Researcher: How does a small helical binder cover exposed aromatic and aliphatic side chains while accommodating the charged residues beside them? That is the problem at this site on a Clostridiaceae thioredoxin.

The target is: MIPNIYDTDFMKEVLNEEKLVLVDFSAIWCGPCKMVAPILEEIAYENDNVKIVKMDVDVSPFISRKYRINSIPNIKFFKNGRVVDEIIGFVPKRQIEEVINRNLEQYIDEEF

The starting minibinder is: SPLSPRLNRLIDQLEEIMIREGGEYDEEFTRVILRFIADSLDATEKAAEDALKKGLSAKEAIAALKKAHEDYKAANQ

Computed backbone of the complex, before any changes:
């Protein structure tokens, strides 16, 4: 189950995390966000190489403003404390998985 | 925990100062705030208010917030 986090949790749960982190920016009034949520639950269950958290833009205004969340759903991808990618709006599972995979491929390139 | 509306406004005002004085301060400011609110919302609010009342520059405000956070930690051991 993907946890909801607040501004007070962001340093620990996102910026200090060593895994690739997906932050799902949403709100309770957002219909399309409800369609993205079960897709992210599936990915979290299937993929141990990523961490996924949710942030409500109405409850966590500081981080939402800092990362200029102007439209939801918005998935920001964090690695080493920095945004490395973003998905805006509803997309199918495979598209989210493609973005995950391209941000994990560094380990493969290190071998060569 | 959610930020109070007052704390959110104070942080927003400080961030305006950071942006006006150069983008480099905004990233450091964000980290300083995130560390402080993780420990105490009330102490962060007091320190943010004090910095704004003193009319501090971006660099001075960041230093004051760091100092206040260290003082908070020392007082709560």
């Amino acid at each position: 189950m993907i946890p909801n986090i607040y501004d007070t949790d962001f340093m620990k749960e996102v910026l200090n995390e060593e895994k690739l982190v997906l932050v799902d920016f949403s709100a309770i009034w957002c219909g399309p966000c409800k369609m993205v949520a079960p897709i992210l639950e599936e990915i979290a269950y299937e993929n141990d190489n990523v961490k996924i958290v949710k942030m409500d833009v109405d409850v966590s205004p500081f981080i939402s403003r800092k990362y200029r969340i102007n439209s939801i759903p918005n998935i920001k991808f964090f690695k080493n404390g920095r945004v490395v990618d973003e998905i805006i709006g509803f997309v199918p599972k495979r598209q989210i998985e493609e973005v995950i995979n391209r941000n994990l491929e560094q380990y493969i390139d290190e071998e060569f | 925990s959610p930020l109070s509306p007052r704390l959110n406004r104070l942080i927003d005002q400080l961030e305006e100062i950071m942006i006006r004085e150069g983008g480099e301060y905004d990233e450091e400011f964000t980290r300083v705030i995130l560390r402080f609110i993780a420990d105490s919302l009330d102490a962060t609010e007091k320190a943010a208010e004090d910095a704004l009342k003193k009319g501090l520059s971006a660099k001075e405000a960041i230093a004051a917030l760091k100092k206040a956070h260290e003082d908070y930690k020392a007082a709560n051991q």

Modeller: Every structure and binding effect here is a prediction, and none is an experimental measurement. The site is mostly helical. Target F10, M11, P61, F62 and I63 offer nonpolar surface, bordered by basic R65 and K66 and by Y6, D7 and T8. The binder meets it mainly with two helices and its N-terminal loop. Substitutions are always in the binder, and each trial is compared with the working design, the best so far.

Researcher: What does D26→Y + E27→F + T30→Y do in helix 2?

Modeller: D26 forms a salt bridge with target K66, E27 grazes that lysine, and T30 lies against target F62 and K66. Predicted affinity falls sharply. No reliable binding arrangement emerges, perhaps because three rings crowd the site while two acids disappear.

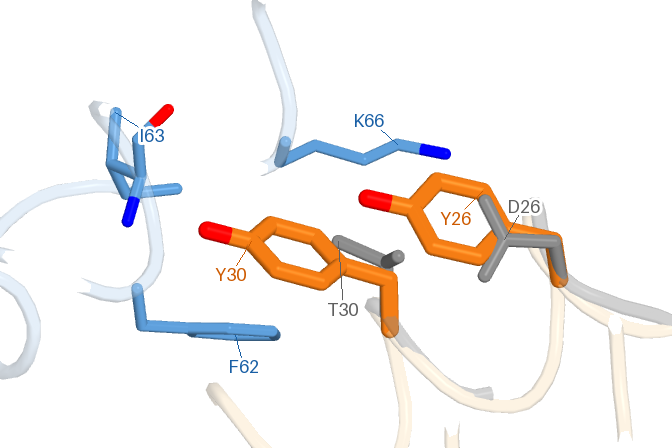
T30→Y and D26→Y are overlaid on the earlier pose near target F62, I63 and K66, with old side chains gray, new ones orange and target residues blue. Throughout, dashed lines are the polar contacts of just the one model drawn; the text goes by what most predictions agree on, which may be fewer bonds.

Researcher: And D26→E + E27→D + R35→E?

Modeller: Besides the two acids near target K66, this changes R35 in helix 2, which rests on target M11. Predicted binding is improved, and this becomes the working design. D27 takes over the salt bridge, while E26 and E35 only brush their partners. Added negative charge may suit the site's basic edge, but no substitution is isolated.

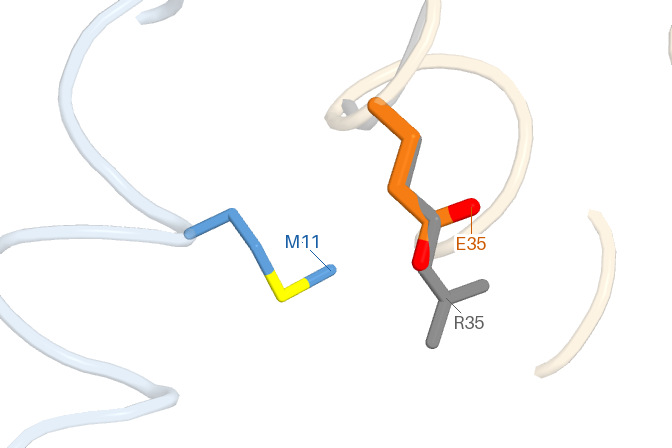
R35→E is shown beside target M11.

Researcher: What about L3→H + I37→S?

Modeller: Loop residue L3 touches target D7, and I37 in helix 2 covers target D7 and T8. The variant is expected to be a much weaker binder. Its placement becomes uncertain, suggesting that even this polar edge benefits from nonpolar cover.

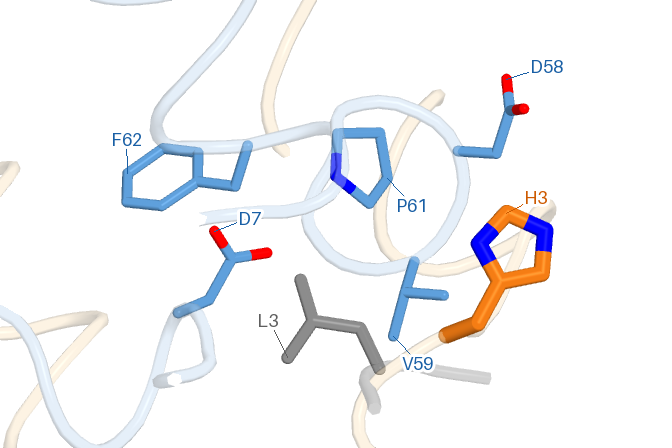
L3→H appears with target D7, D58, V59, P61 and F62.

Researcher: How does P2→Y + I33→R fare?

Modeller: P2 sits against target Y6, and I33 in helix 2 against target F62. Predicted binding is greatly reduced, with no dependable complex. A charge beside the phenyl ring could be costly, as could losing proline's rigidity.

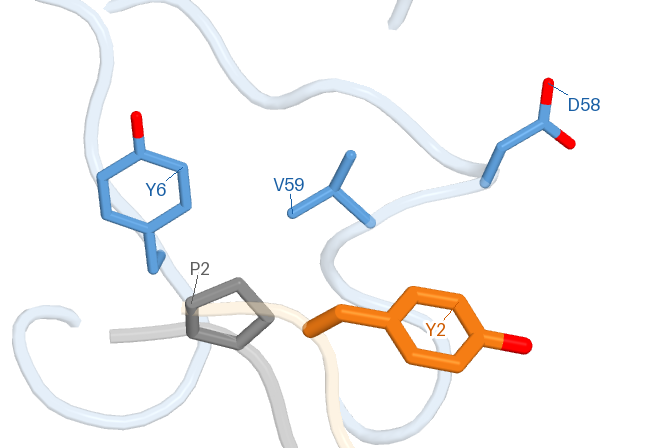
P2→Y is drawn near target Y6, D58 and V59.

Researcher: What happens with E15→W in helix 1?

Modeller: E15 makes a salt bridge with target R65. Predicted binding is essentially unchanged, so the working design keeps E15. The tryptophan contacts target F62, R65 and K66. Binder E26 pairs with target R68 and binder F29 reaches target F62, but binder N8 loses its hydrogen bond to target R65. The gains plausibly offset the lost polar interactions.

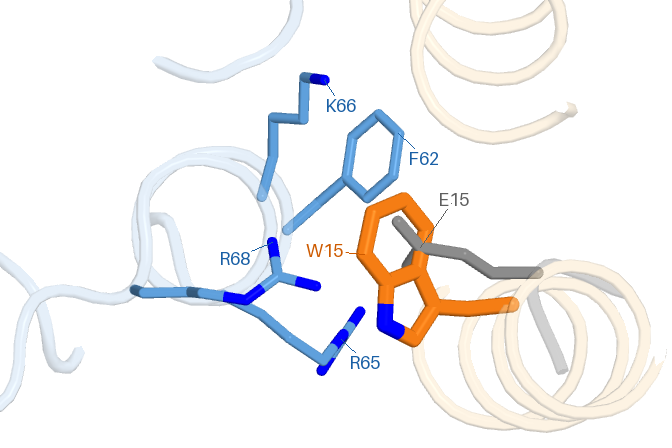
E15→W is shown among target F62, R65, K66 and R68.

Researcher: And N8→Q + E26→K?

Modeller: N8 in helix 1 touches target P61 and hydrogen-bonds to target R65, while E26 skims target K66. Predicted affinity falls steeply. Q8 keeps the proline contact without the hydrogen bond, binder D12 loses its packing against target R65, and K26 lies near target R68. Both the lost bond and charge repulsion may contribute.

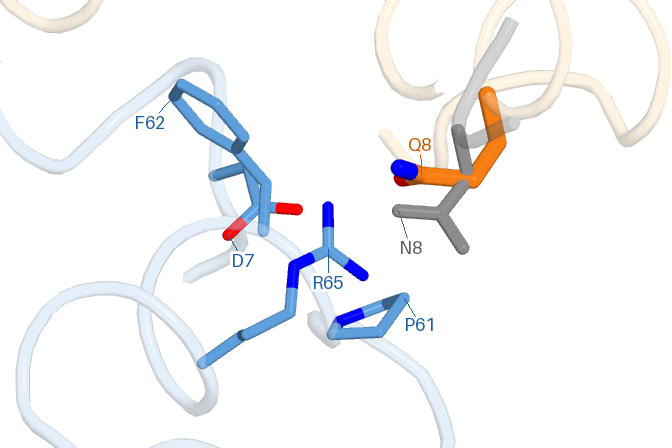
N8→Q appears beside target D7, P61, F62 and R65.

Researcher: What follows from S1→D + I11→E + I37→H?

Modeller: S1 makes a backbone hydrogen bond to target T8, I11 in helix 1 meets target F62, and I37 covers target D7 and T8. A far weaker binder is expected. It has no convincing position on the target, possibly because polar groups replace two hydrophobic contacts.

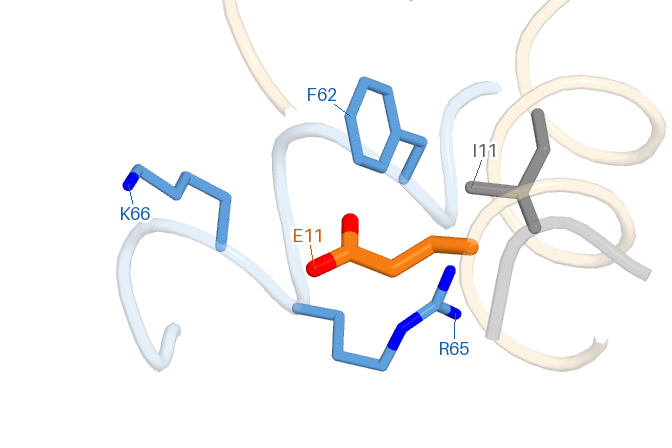
I11→E is overlaid on the earlier pose near target F62, R65 and K66.

Researcher: What does L3→R do alone?

Modeller: L3 rests against target D7. Predicted binding is severely reduced, and the complex cannot be placed reliably. Although arginine could in principle pair with aspartate, the loop seems to need leucine's shape or nonpolar character.

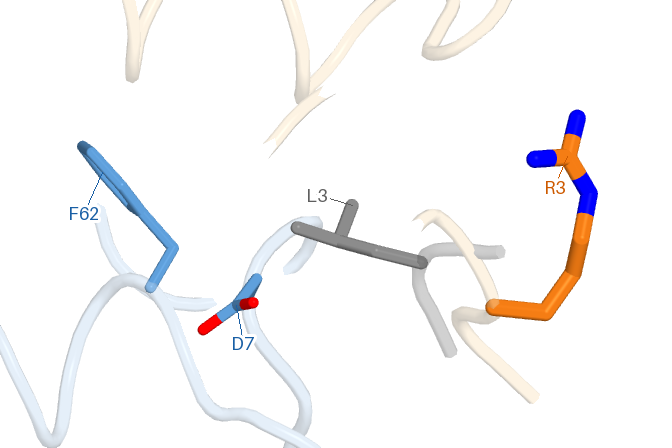
L3→R is drawn with target D7 and F62.

Researcher: How about N8→Y + D12→E + I33→W?

Modeller: N8 contacts target P61 and R65, D12 in helix 1 packs and pairs with that arginine, and I33 touches target F62. There is a large fall in predicted affinity. E12 preserves the salt bridge, and Y8 and W33 both contact target F62, but binder T30 and L34 lose it. The bigger rings may displace existing packing, and Y8 also lacks asparagine's hydrogen bond.

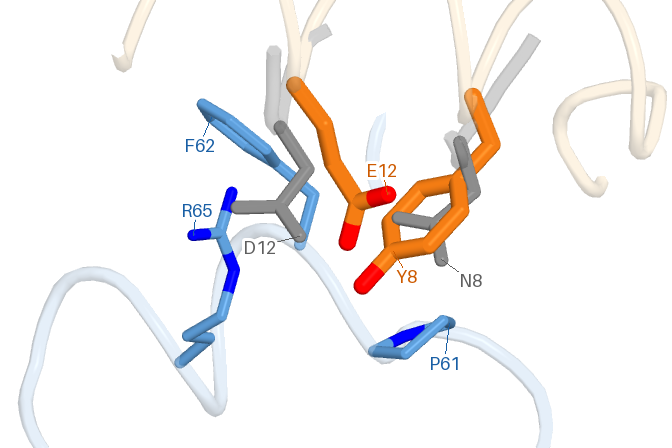
N8→Y and D12→E are shown with target P61, F62 and R65.

Researcher: What comes of I11→F + E26→D?

Modeller: I11 lies against target F62, and E26 has only marginal contact with target K66. Predicted affinity rises, and both substitutions are carried forward. F11 keeps the contact and D26 regains its salt bridge. Binder L3 also reaches target P61, and binder F29 reaches target F62. Aromatic packing, the charge pair or both could explain the gain.

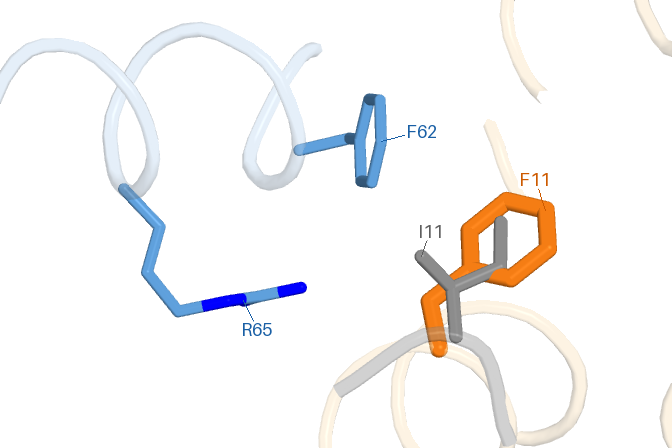
I11→F appears beside target F62 and R65.

Researcher: And L41→Y in helix 3?

Modeller: L41 leans on target T8. This is expected to be a much weaker binder, and no trustworthy arrangement is found. Tyrosine may be too bulky or too polar for the space leucine fills.

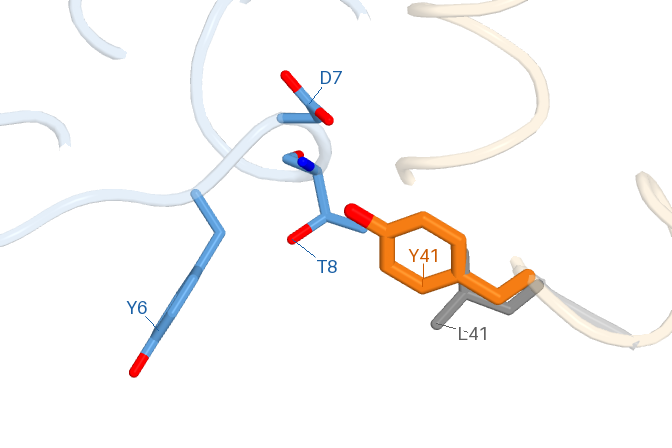
L41→Y is overlaid on the earlier pose near target Y6, D7 and T8.

Researcher: What is the effect of P2→V?

Modeller: P2 touches target Y6. Predicted binding is greatly reduced. Valine touches the same tyrosine, so the contacts do not explain the loss. Proline's restraint on the loop backbone may be what matters.

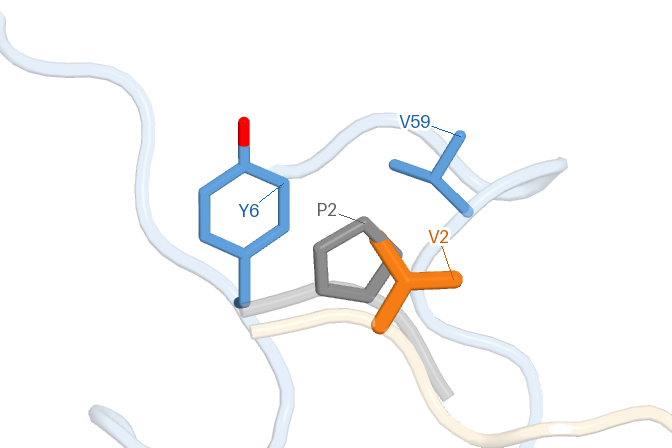
P2→V is drawn beside target Y6 and V59.

Researcher: How does E15→I + E35→R compare?

Modeller: E15 now lies against target F62 and R65, retaining its salt bridge, and E35 rests on target M11. Predicted affinity falls a long way. I15 contacts target F62, R65 and K66, and R35 still meets the methionine. Binder L34 gains target D7, but binder S1, P2 and L3 lose contacts with target T8, Y6 and D7. Since tryptophan is tolerated at position 15, the shifted loop seems a likelier cause than the missing salt bridge alone.

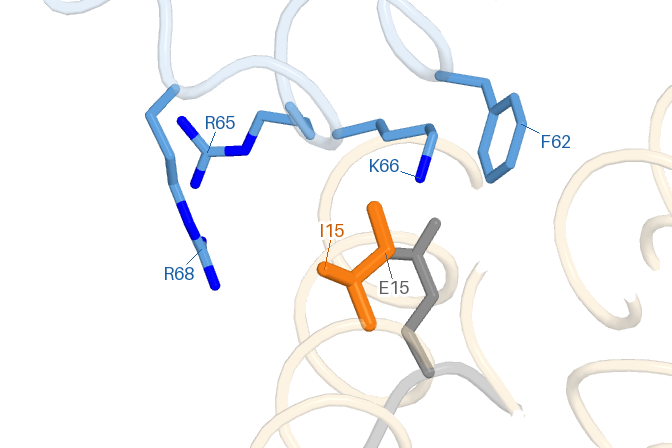
E15→I is shown among target F62, R65, K66 and R68.

Researcher: What about D12→Q?

Modeller: D12 forms a salt bridge with target R65. The variant is expected to be a stronger binder and becomes the working design. Q12 lies against the arginine without a charge pair. With binder E15 already supplying one, a neutral neighbour may cost less to remove from water.

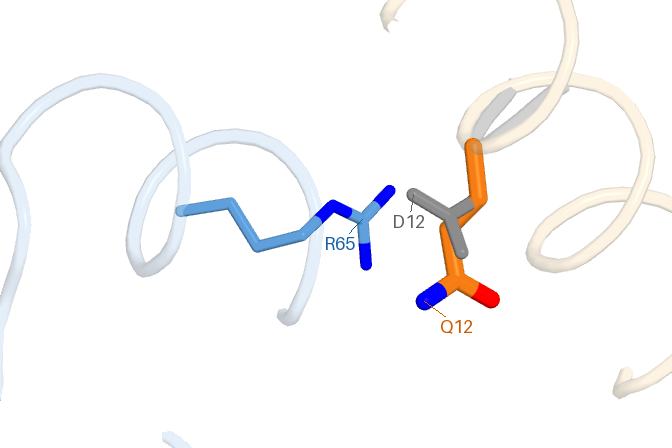
D12→Q appears with target R65.

Researcher: And F11→N + D26→G + F29→A?

Modeller: F11 and helix 2 residue F29 both contact target F62, while D26 now only grazes target K66. Predicted binding is drastically reduced, leaving no well-defined complex. Removing two rings probably uncovers the target's phenylalanine, and glycine may loosen the helix.

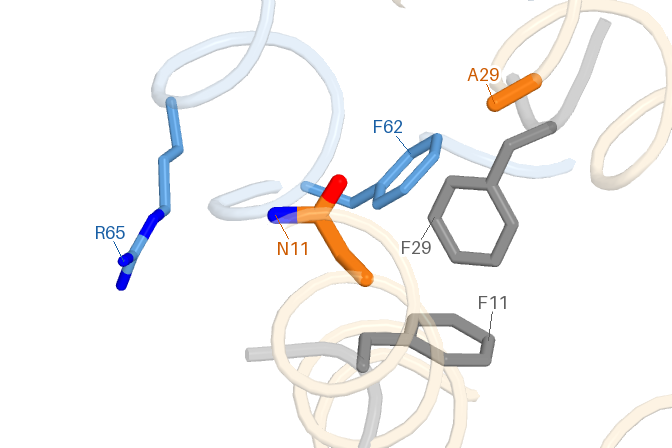
F11→N and F29→A are drawn near target F62 and R65.

Researcher: What does F29→I do?

Modeller: F29 sits against target F62. Predicted affinity falls sharply. I29 makes no persistent target contact, binder L3 loses target P61, and binder E15 loses target F62. Hydrophobicity alone appears insufficient here without the ring's reach.

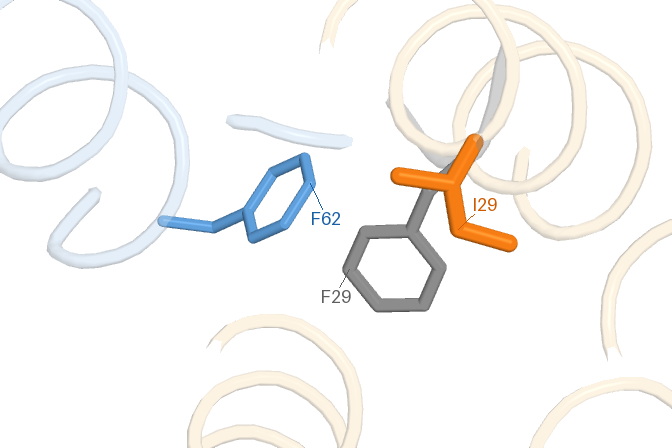
F29→I is shown beside target F62.

Researcher: How does P2→Q + I33→E turn out?

Modeller: P2 meets target Y6, and I33 meets target F62. A far weaker binder is expected, with no credible bound arrangement. Losing proline could suffice, given the valine result, and a carboxylate against the ring probably adds a penalty.

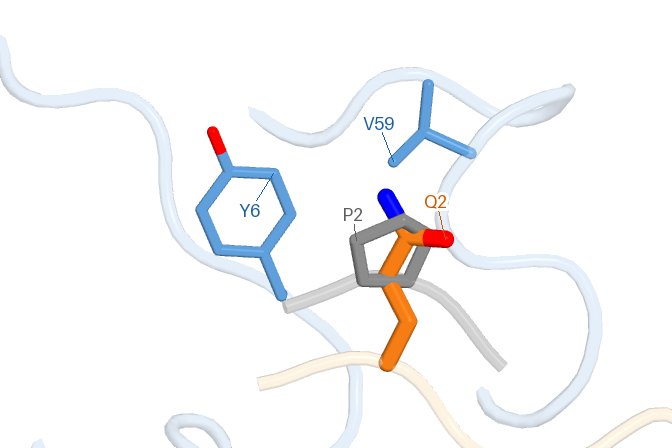
P2→Q appears near target Y6 and V59.

Researcher: Which design ranks highest overall?

Modeller: The one carrying I11→F + D12→Q + E27→D + R35→E, with position 26 back at aspartate. Its predicted binding is greatly improved over the start, and its interface is modelled with confidence.

Its sequence is: SPLSPRLNRLFQQLEEIMIREGGEYDDEFTRVILEFIADSLDATEKAAEDALKKGLSAKEAIAALKKAHEDYKAANQ

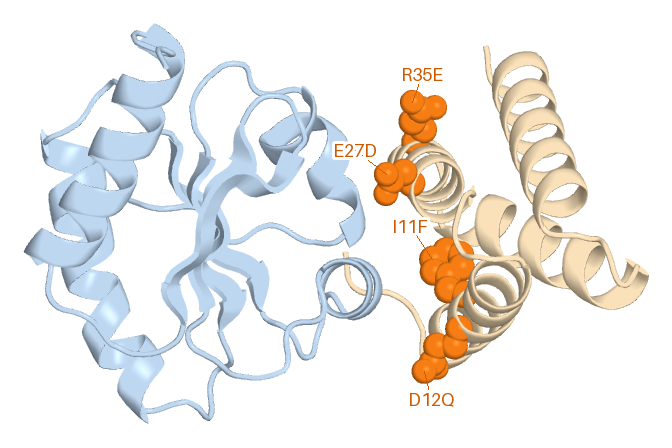
The whole final complex shows the target in pale blue and the binder in pale orange, with side chains that differ from the start as orange spheres.

Researcher: What does this target want from a binder?

Modeller: The predictions favor a fitted, largely nonpolar enclosure of target F62, made by binder F11, F29, T30, I33 and L34, with the leucine also reaching target F10, M11 and I63. The ring at position 29 has direct support from a single substitution, whereas L34's role rests on contacts alone. Along target Y6, D7, T8 and P61, they favor proline at binder position 2 and aliphatic side chains at 3, 37 and 41.

At the basic edge, the preferred design gives target R65 a hydrogen bond from binder N8, neutral packing from Q12 and a salt bridge from E15, where tryptophan is also tolerated. Binder D27 pairs with target K66. The predictions disfavor disturbing the N-terminal loop, trading the ring at position 29 for a smaller side chain, or placing tyrosine at 41. Less certainly, because those substitutions come in groups, they disfavor charge at binder positions 11 and 33, lysine at 26, and several large rings added at once.